# Antibody Fv substitutions against an Enterobacterales thioesterase superfamily protein

The target is a thioesterase superfamily protein from Enterobacterales: MRDASWRAEIERVVSFHDCDPMGVVWDGNYFRYFEVAREALLRSINYSYAEMSASGYVWPVVDTRVKYRLPLRCEEAIRVEASISEYENRLRIDYVIRNAAGQVTTKAHTLQVAFSASTQQMCFVSPDILLQRLGVSSLFVCSACC

The starting Fv (heavy chain H: and light chain L:, each numbered sequentially): VH: QVQLQESGPGLVKPSETLSLTCTVSGFSISSSDLHWVRQAPGKGLEWLGVISGSGSANYNTPFTSRLTISVDTSKNQFSLKLSSVTAADTAVYYCAREEGDVLLHWGQGTLVTVSS VL: EIVLTQSPDFQSVTPKEKVTITCRASQSVKDYLHWYQQKPDQSPKLLIKHATELASGIPSRFSGSGSGTDFTLTINSLEAEDAATYYCQQDDSLPFTFGQGTKLEIK

Folding the sequences together gives this model.
Amino acid sequence: MRDASWRAEIERVVSFHDCDPMGVVWDGNYFRYFEVAREALLRSINYSYAEMSASGYVWPVVDTRVKYRLPLRCEEAIRVEASISEYENRLRIDYVIRNAAGQVTTKAHTLQVAFSASTQQMCFVSPDILLQRLGVSSLFVCSACC
Amino acid sequence: QVQLQESGPGLVKPSETLSLTCTVSGFSISSSDLHWVRQAPGKGLEWLGVISGSGSANYNTPFTSRLTISVDTSKNQFSLKLSSVTAADTAVYYCAREEGDVLLHWGQGTLVTVSS
Amino acid sequence: EIVLTQSPDFQSVTPKEKVTITCRASQSVKDYLHWYQQKPDQSPKLLIKHATELASGIPSRFSGSGSGTDFTLTINSLEAEDAATYYCQQDDSLPFTFGQGTKLEIK
């Protein structure tokens, strides 16, 4: 289930330092764009990385997929949208980058799984705190989930 | 439920413009990537192009001079115009929608024959 | 443009046997390779996404493997309803491209 409010968008101009000698964004720098958009999204639901840590969890990224359908060019204005598409067993965030022409250039997602600081275990059911911050109803508390 | 339905004339004369419409329901057209794919009789699938919900399109290279894809959000439609058609453009034309970054939802297809 | 070459073009197969179809890409597409089934007079149907992920509602006798340039679709214990043409498709980059297709018939 997806809620339209579980999204954020950032705008930026591709800097010279993001680009390779051919004037296109180097693959590694895309993750910086995703991170900024993800941070904006998490702040918008009041569950930033600092709040995640304060709740007793770290949320390592365990998988990332990126489709580089069109290149991004130096000095191009871009929009990076992040949205939550899964939350029950893992936190999946989808990313879409659009160039100045409005064309989708990049589609990606990250998967994060909660790791409980107190039990030192990965949580295969997301902690209730995530559901609370998303504003979804928690029907029960799973003591075995973390 | 997601549905896509192609419509348009089944016969087009050579040198004229092939015009098709895909009518959609069950999803927001403005947030979707929508594709046209065709298949000549007895042949494989050929990707024609994509339009984003913002109205920006990308076309397969052989079609860049002849193909226009557009969207009309008020009618829940997106469309294809292919100009200067020849017999080589005879095909079944499919509209398709990306979901989960794959072409998951397809229309039933419509045959367009280019003949005098 | 990324060319996808399937093998074989055609295969006649006995029910209950294992079928293997290959797809070779002209350059790496990572795991952005998908498999479709198309029955006569029907639209394509997604079977496998991202090389190995079974699509919703697809029987478990279908499986996919591979990454990079070499991909395989496997049908374990072929059923009569599996007579169809199978296509691989990449979406790593535009333009999207399809393999030429593999037609399976039942003996």
């Amino acid at each position: 289930m997806r809620d339209a409010s579980w999204r954020a968008e950032i705008e930026r101009v591709v800097s010279f330092h993001d680009c390779d000698p051919m004037g296109v964004v180097w693959d590694g720098n895309y993750f910086r764009y995703f991170e900024v958009a993800r941070e904006a999204l998490l702040r918008s639901i009041n569950y930033s990385y600092a709040e995640m840590s304060a709740s007793g969890y770290v949320w390592p990224v365990v998988d990332t997929r990126v489709k580089y359908r069109l290149p991004l060019r130096c000095e191009e204005a871009i929009r990076v949208e992040a949205s939550i598409s899964e939350y029950e067993n893992r936190l999946r965030i989808d990313y879409v980058i659009r160039n100045a022409a409005g064309q989708v250039t990049t589609k990606a997602h990250t998967l994060q799984v909660a790791f409980s600081a107190s039990t030192q275990q990965m949580c295969f059911v997301s902690p209730d705190i995530l559901l609370q911050r998303l504003g979804v109803s928690s029907l029960f508390v799973c003591s075995a989930c973390c | 439920q997601v549905q896509l339905q192609e419509s348009g004339p089944g016969l087009v004369k050579p040198s004229e413009t092939l015009s098709l419409t895909c009518t959609v329901s069950g999803f927001s057209i403005s947030s979707s990537d929508l594709h046209w794919v065709r298949q000549a009789p007895g042949k494989g699938l050929e990707w024609l192009g994509v339009i984003s919900g913002s109205g920006s399109a990308n076309y397969n290279t052989p079609f860049t001079s002849r193909l226009t894809i557009s969207v009309d959000t008020s009618k829940n439609q997106f469309s294809l115009k292919l100009s200067s058609v020849t017999a080589a453009d005879t095909a079944v034309y499919y509209c398709a929608r990306e979901e989960g970054d794959v072409l998951l939802h397809w229309g039933q297809g419509t045959l367009v024959t280019v003949s005098s | 443009e990324i060319v996808l070459t399937q093998s074989p073009d055609f295969q006649s197969v006995t029910p209950k046997e294992k079928v293997t179809i290959t797809c070779r890409a002209s350059q790496s597409v990572k795991d952005y390779l998908h498999w479709y089934q198309q029955k006569p007079d029907q639209s394509p149907k997604l079977l496998i996404k991202h090389a190995t992920e079974l699509a919703s509602g697809i029987p478990s006798r279908f499986s996919g493997s591979g990454s990079g340039t070499d991909f395989t679709l496997t049908i374990n214990s072929l059923e009569a309803e599996d007579a169809a043409t199978y296509y691989c498709q990449q979406d790593d980059s535009l333009p999207f491209t399809f393999g030429q297709g593999t037609k399976l018939e039942i003996k």

All structures and binding outcomes here are computed predictions, and none has been measured.

## CDR-H2 and the light-chain loops

Step 1 is H:S52Y in CDR-H2. The starting Fv has no reliable placement on the target, so the serine's contacts are unknown. According to the structural model, the substitution greatly increases binding, and this variant becomes the incumbent. H:Tyr52 rests against the target's Gln103 and Val104 (target residues carry no prefix), probably covering surface that serine cannot reach.

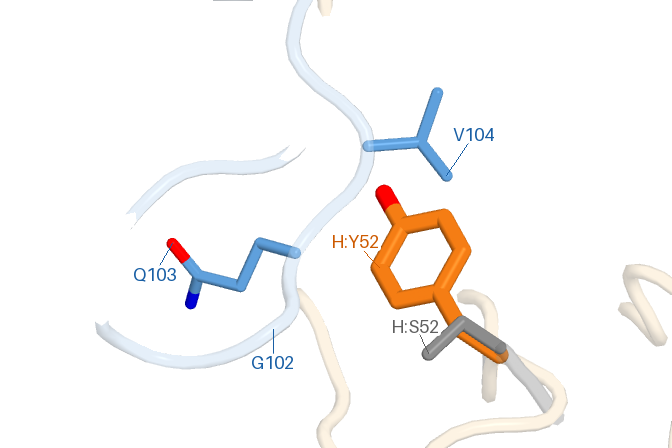
H:S52Y beside Gly102, Gln103 and Val104, with the old side chain gray, the new one orange and target residues blue. Only one of the repeated predictions is pictured each time, with dashes for its possible hydrogen bonds; the discussion ignores those that don't recur across predictions.

Step 2 is H:N58S/L:D31G/L:L94P. H:Asn58 lies against Gln103, L:Asp31 pairs with Arg65, and L:Leu94 touches Arg69 and Leu70 while hydrogen-bonding to Arg69, backbone to backbone. The set is a large predicted loss for binding. No dependable pose remains. Proline lacks a backbone NH and may break that bond, though the other substitutions could matter as much.

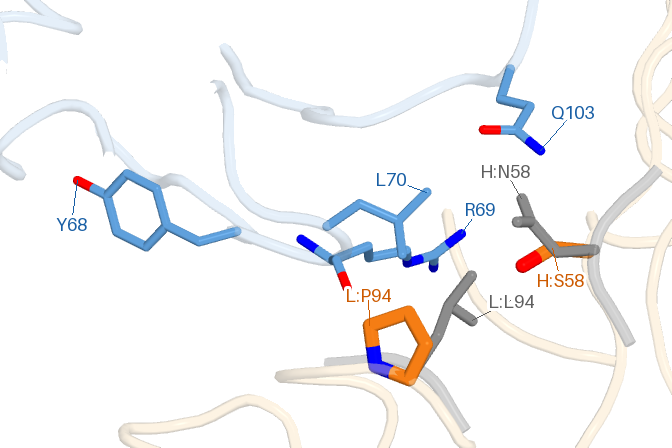
L:L94P and H:N58S overlaid on the earlier pose, near Arg69, Leu70 and Gln103.

## Around Lys67, Arg69 and Lys107

Step 3 is H:D101E/L:Y32D/L:H50Y. H:Asp101 forms a salt bridge with Lys107, and its backbone bonds to Lys67 and Arg69. L:Tyr32 contacts Val66 and Lys67, while L:His50 grazes Lys67. Against the incumbent, the variant is predicted to be a better binder, so all three carry forward.

H:Glu101 keeps the backbone bonds, moves its salt bridge to Arg92 and hydrogen-bonds to His109, despite approaching Asp94. L:Asp32 pairs with Lys67, and L:Tyr50 lies against Arg65 and Lys67. Glutamate's extra reach may help, but its share is not isolated.

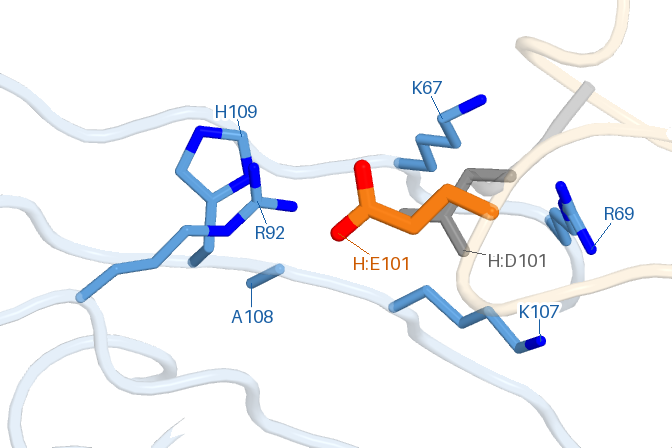
H:D101E among Lys67, Arg69, Arg92, Lys107 and His109.

Step 4 is H:A57M/L:D92E/L:S93D. The H:Ala57 backbone bonds to Gln103, while both light-chain residues skim the stretch around Tyr68. Taken together, these appear to strongly disfavor modelled binding. The new acids gain no firm contact, the Gln103 bond disappears and H:Ser54 stops packing against Gly102, suggesting that methionine's bulk unsettles CDR-H2.

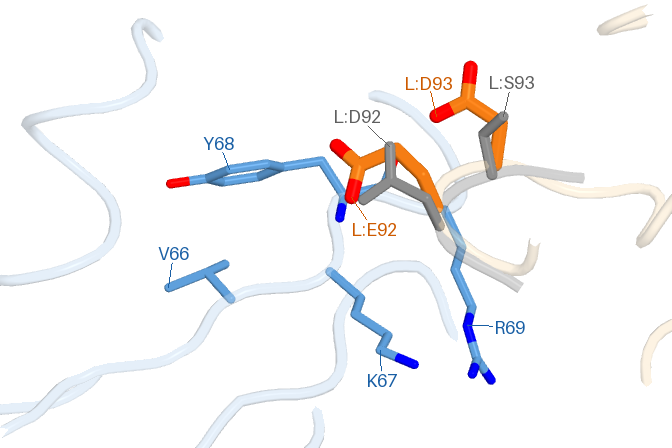
L:D92E and L:S93D alongside Val66, Lys67, Tyr68 and Arg69.

Step 5, H:D33K/L:D32Y/L:D91G, replaces three acids: H:Asp33 pairs with Lys107, L:Asp32 with Lys67, and L:Asp91 with Lys67 and Arg69. Should the binder carry these, its affinity is expected to fall sharply. It no longer docks convincingly, plausibly because a basic patch loses three partners and faces an added lysine.

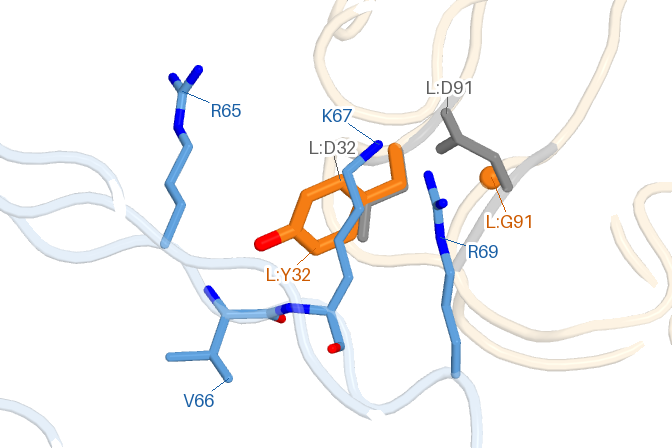
L:D32Y and L:D91G overlaid on the earlier pose, near Lys67 and Arg69.

Step 6 is H:E98Q, at a CDR-H3 glutamate that bridges Arg69 and Lys107. According to the model, it greatly decreases binding, leaving the pose uncertain. Glutamine keeps nearly the same shape but is neutral, so the charge itself is probably what counts.

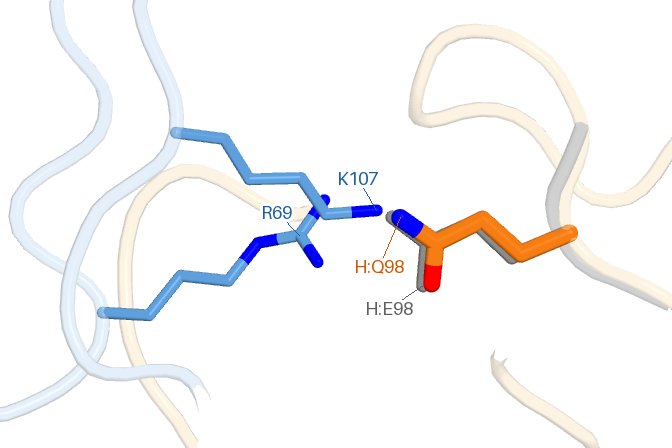
H:E98Q overlaid on the earlier pose, with Arg69 and Lys107.

Step 7 is H:Y52Q/H:E101W/L:D92Y. H:Tyr52 covers Gln103 and Val104, H:Glu101 reaches Arg92 and His109, and L:Asp92 makes only glancing contact. The combination is a predicted loss for binding. H:Trp101 spreads over the strands and L:Tyr92 meets Tyr68, but the Arg92 salt bridge goes. H:Gln52 retains only Val104, and the neighboring serines lose their hydrogen bonds. The added aromatic surface apparently cannot repay those losses.

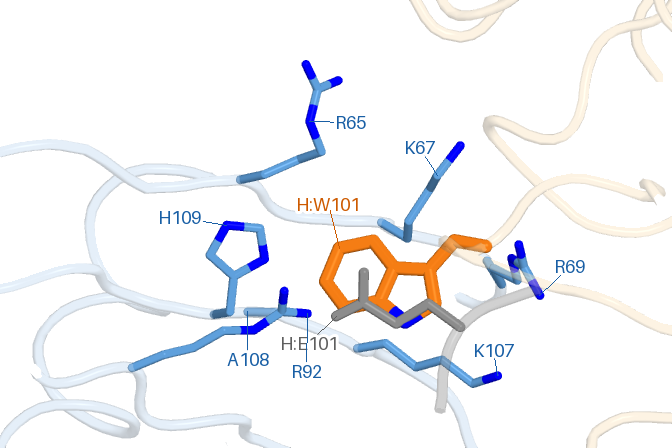
H:E101W among Arg65, Lys67, Arg92, Lys107 and His109.

Step 8, L:Y50H, restores histidine where tyrosine leans on Arg65 and Lys67. Binding is predicted to be essentially unchanged, and the incumbent stays. L:His50 still touches Arg65 and hydrogen-bonds to Lys67, perhaps offsetting the bonds CDR-H3 loses to Arg69, Lys107 and His109.

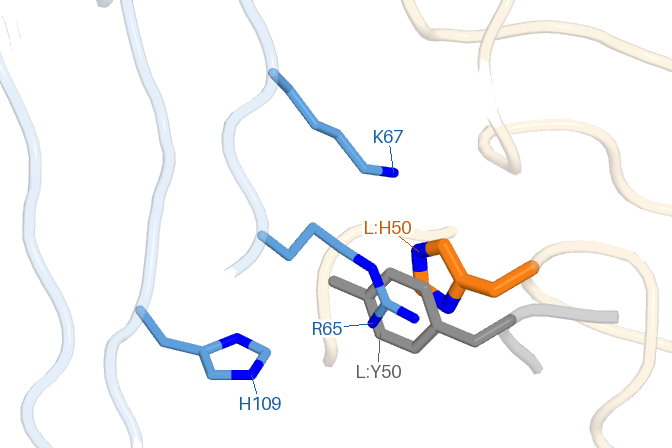
L:Y50H with Arg65, Lys67 and His109.

Step 9 is H:S56I/L:E53Y/L:D91E. H:Ser56 bonds to the target backbone from Ala101 to Gln103, L:Glu53 pairs with Arg65, and L:Asp91 bridges Lys67 and Arg69. As a set, these appear to heavily disfavor computed binding. There is no trustworthy pose to inspect. Losing a hydroxyl, losing a charge and lengthening a well-placed acid are all possible causes.

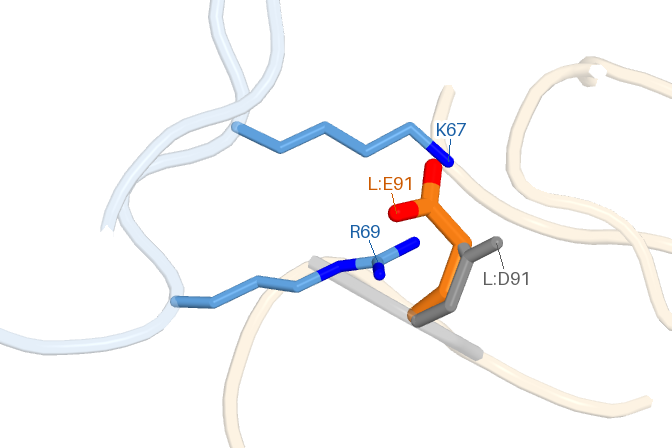
L:D91E overlaid on the earlier pose, with Lys67 and Arg69.

Step 10 is H:Y52S/H:E101D/L:K30D. It reverts the tyrosine on Gln103 and Val104 and the glutamate reaching Arg92, and replaces a lysine that brushes Val66. With these, affinity is expected to fall. H:Ser52 merely grazes Gly102, H:Asp101 pairs with Lys107 again, and L:Asp30 finds no lasting partner. The shorter heavy-chain side chains are the likely cost.

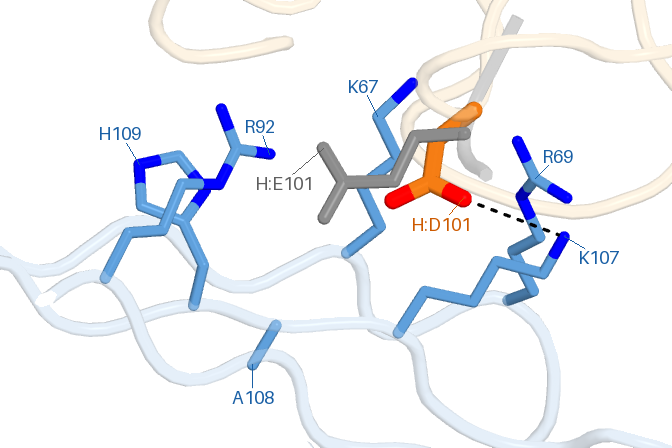
H:E101D among Lys67, Arg69, Arg92, Lys107 and His109.

## CDR-L3 and the stretch around Tyr68

Step 11 is L:Y50H/L:D92S/L:S93K. L:Tyr50 rests on Arg65 and Lys67, while the two CDR-L3 residues sit loosely by Tyr68 and Arg69. According to the model, the set increases binding, and it becomes the incumbent.

L:Lys93 hydrogen-bonds to the Tyr68 backbone, L:Ser92 stays peripheral, and L:His50 repeats the trade seen in step 8. Since L:Y50H alone is neutral, the gain probably involves the CDR-L3 pair, perhaps through lysine's ability to reach a backbone carbonyl.

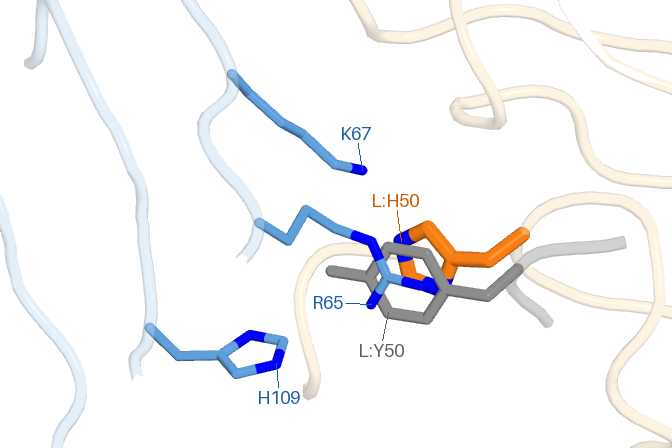
L:Y50H beside Arg65, Lys67 and His109.

Step 12 is H:E101D/L:K93N/L:F96Y. In this incumbent H:Glu101 lies against Lys67 and Lys107, L:Lys93 bonds to Tyr68, and L:Phe96 rests on Arg69. The trio is a large predicted loss, with no credible pose to explain it. Two side chains may now fall short, or the new hydroxyl may crowd Arg69.

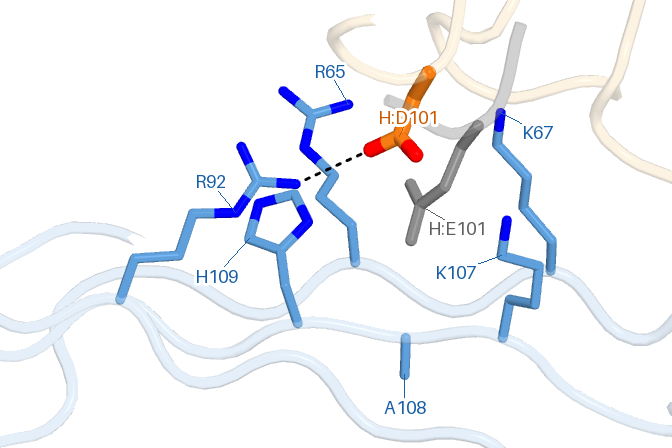
H:E101D near Lys67, Arg92, Lys107 and His109.

## The Gln103 loop and the neighboring basic residues

Step 13 is H:D33S/H:N58E/L:D32R. The two aspartates pair with Lys107 and Lys67 respectively, and H:Asn58 touches Gln103. Against the incumbent, this is predicted to be a far poorer binder. Its placement is unresolved, but removing a partner of Lys107 while setting arginine beside Lys67 plausibly spoils the charge match.

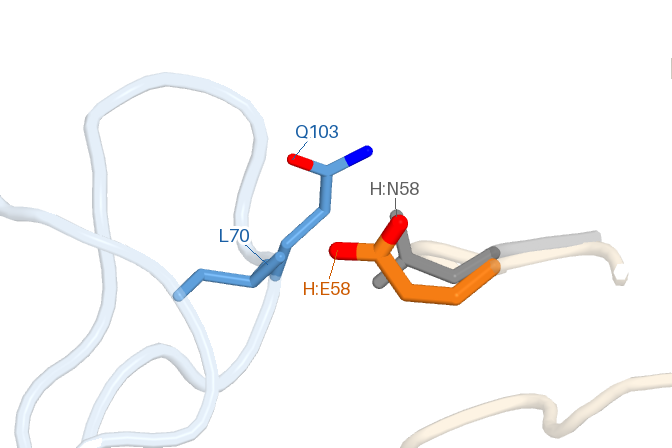
H:N58E overlaid on the earlier pose, with Leu70 and Gln103.

Step 14 is H:N58Q/L:H50D/L:F96D. H:Asn58 contacts Gln103, L:His50 contacts Arg65 and Lys67, and L:Phe96 covers Arg69. Together, the substitutions appear to strongly disfavor predicted binding. Yet L:Asp50 pairs with Arg65, L:Asp96 pairs with Arg69, and H:Gln58 bonds to the Val104 backbone. Losing the phenyl ring, along with CDR-H2 contacts at Gly102 and Gln103, may outweigh these gains.

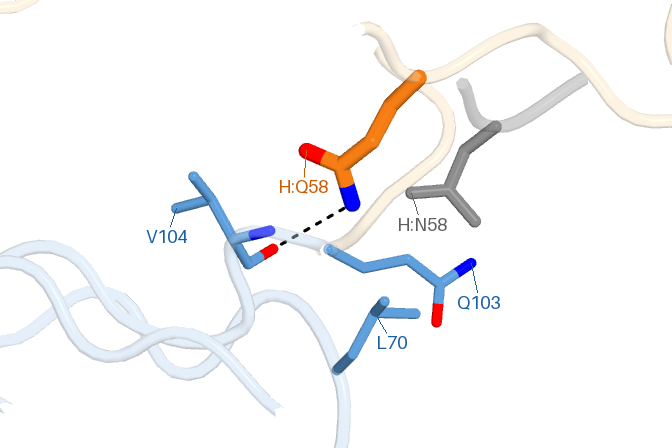
H:N58Q beside Leu70, Gln103 and Val104.

Step 15 is L:D32Q, at an aspartate paired with Lys67. Should the binder carry it, predicted affinity holds about steady, so the incumbent stays. Glutamine still lies against Lys67 and adds a bond to the Val66 backbone, which suggests that this salt bridge is replaceable.

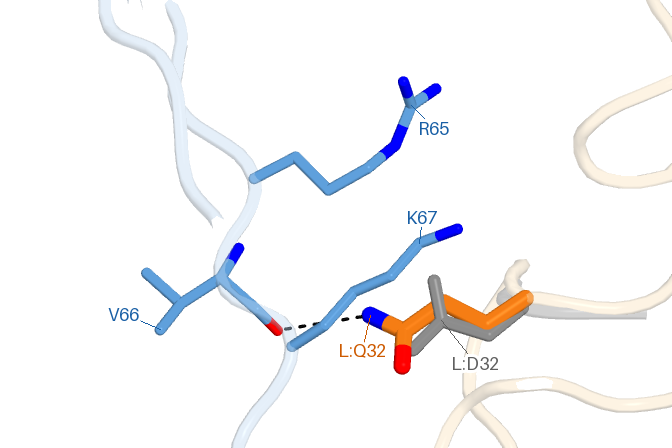
L:D32Q with Arg65, Val66 and Lys67.

Step 16 is H:S56L/L:D91T/L:L94F. H:Ser56 bonds to Ala101, L:Asp91 bridges Lys67 and Arg69, and L:Leu94 touches Leu70. The set is a large computed loss for binding. The pose shifts, with H:Leu56 moving onto the target's Arg98. L:Phe94 keeps the backbone bond to Arg69, but L:Thr91 makes neither salt bridge. Those missing bridges and the loosened CDR-H2 are both likely contributors.

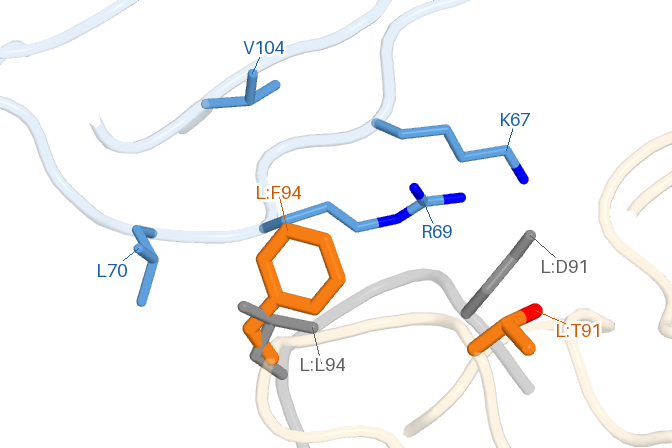
L:L94F and L:D91T near Lys67, Arg69, Leu70 and Val104.

## The whole interface

The best design is the step 11 variant, which carries H:S52Y/H:D101E/L:Y32D/L:D92S/L:S93K and has a confidently modelled interface. It is predicted to bind far better than the start: VH: QVQLQESGPGLVKPSETLSLTCTVSGFSISSSDLHWVRQAPGKGLEWLGVIYGSGSANYNTPFTSRLTISVDTSKNQFSLKLSSVTAADTAVYYCAREEGEVLLHWGQGTLVTVSS VL: EIVLTQSPDFQSVTPKEKVTITCRASQSVKDDLHWYQQKPDQSPKLLIKHATELASGIPSRFSGSGSGTDFTLTINSLEAEDAATYYCQQDSKLPFTFGQGTKLEIK

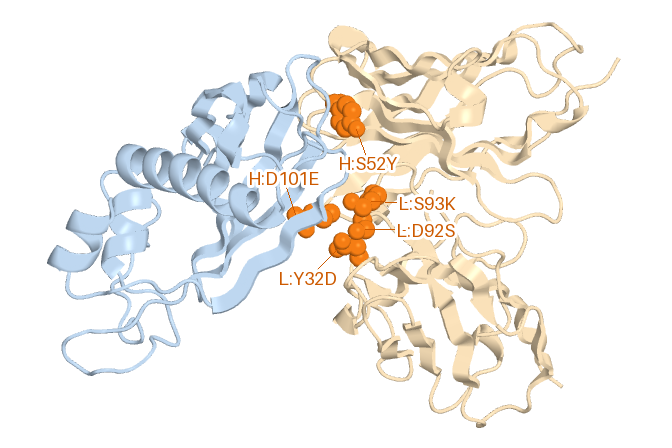
The final complex, with the target pale blue, the binder pale orange and side chains that differ from the start as orange spheres.

The predictions favor well-placed acids facing the target's basic residues. The clearest case is H:Glu98, between Arg69 and Lys107. Combined substitutions also support L:Asp91 at Lys67 and Arg69, H:Asp33 at Lys107, L:Asp31 and L:Glu53 at Arg65, and glutamate over aspartate at H:101. There is more freedom at L:32, which accepts aspartate or glutamine, and at L:50, which accepts histidine or tyrosine.

On the loop from Ala101 to Val104, they favor aromatic H:Tyr52, with compact H:Ser54, H:Ser56, H:Ala57 and H:Asn58 alongside. In CDR-L3, the preferred arrangement has L:Lys93 reaching the Tyr68 backbone, L:Leu94 bonding through its own backbone to Arg69, and L:Phe96 covering that arginine.

They argue against neutralizing the central acids and, less directly, against bulk at H:56 or H:57 and proline at L:94. Adding acids simply because the site is basic is also disfavored: variants that put them at the rim, or in place of ring packing, are predicted to bind less well.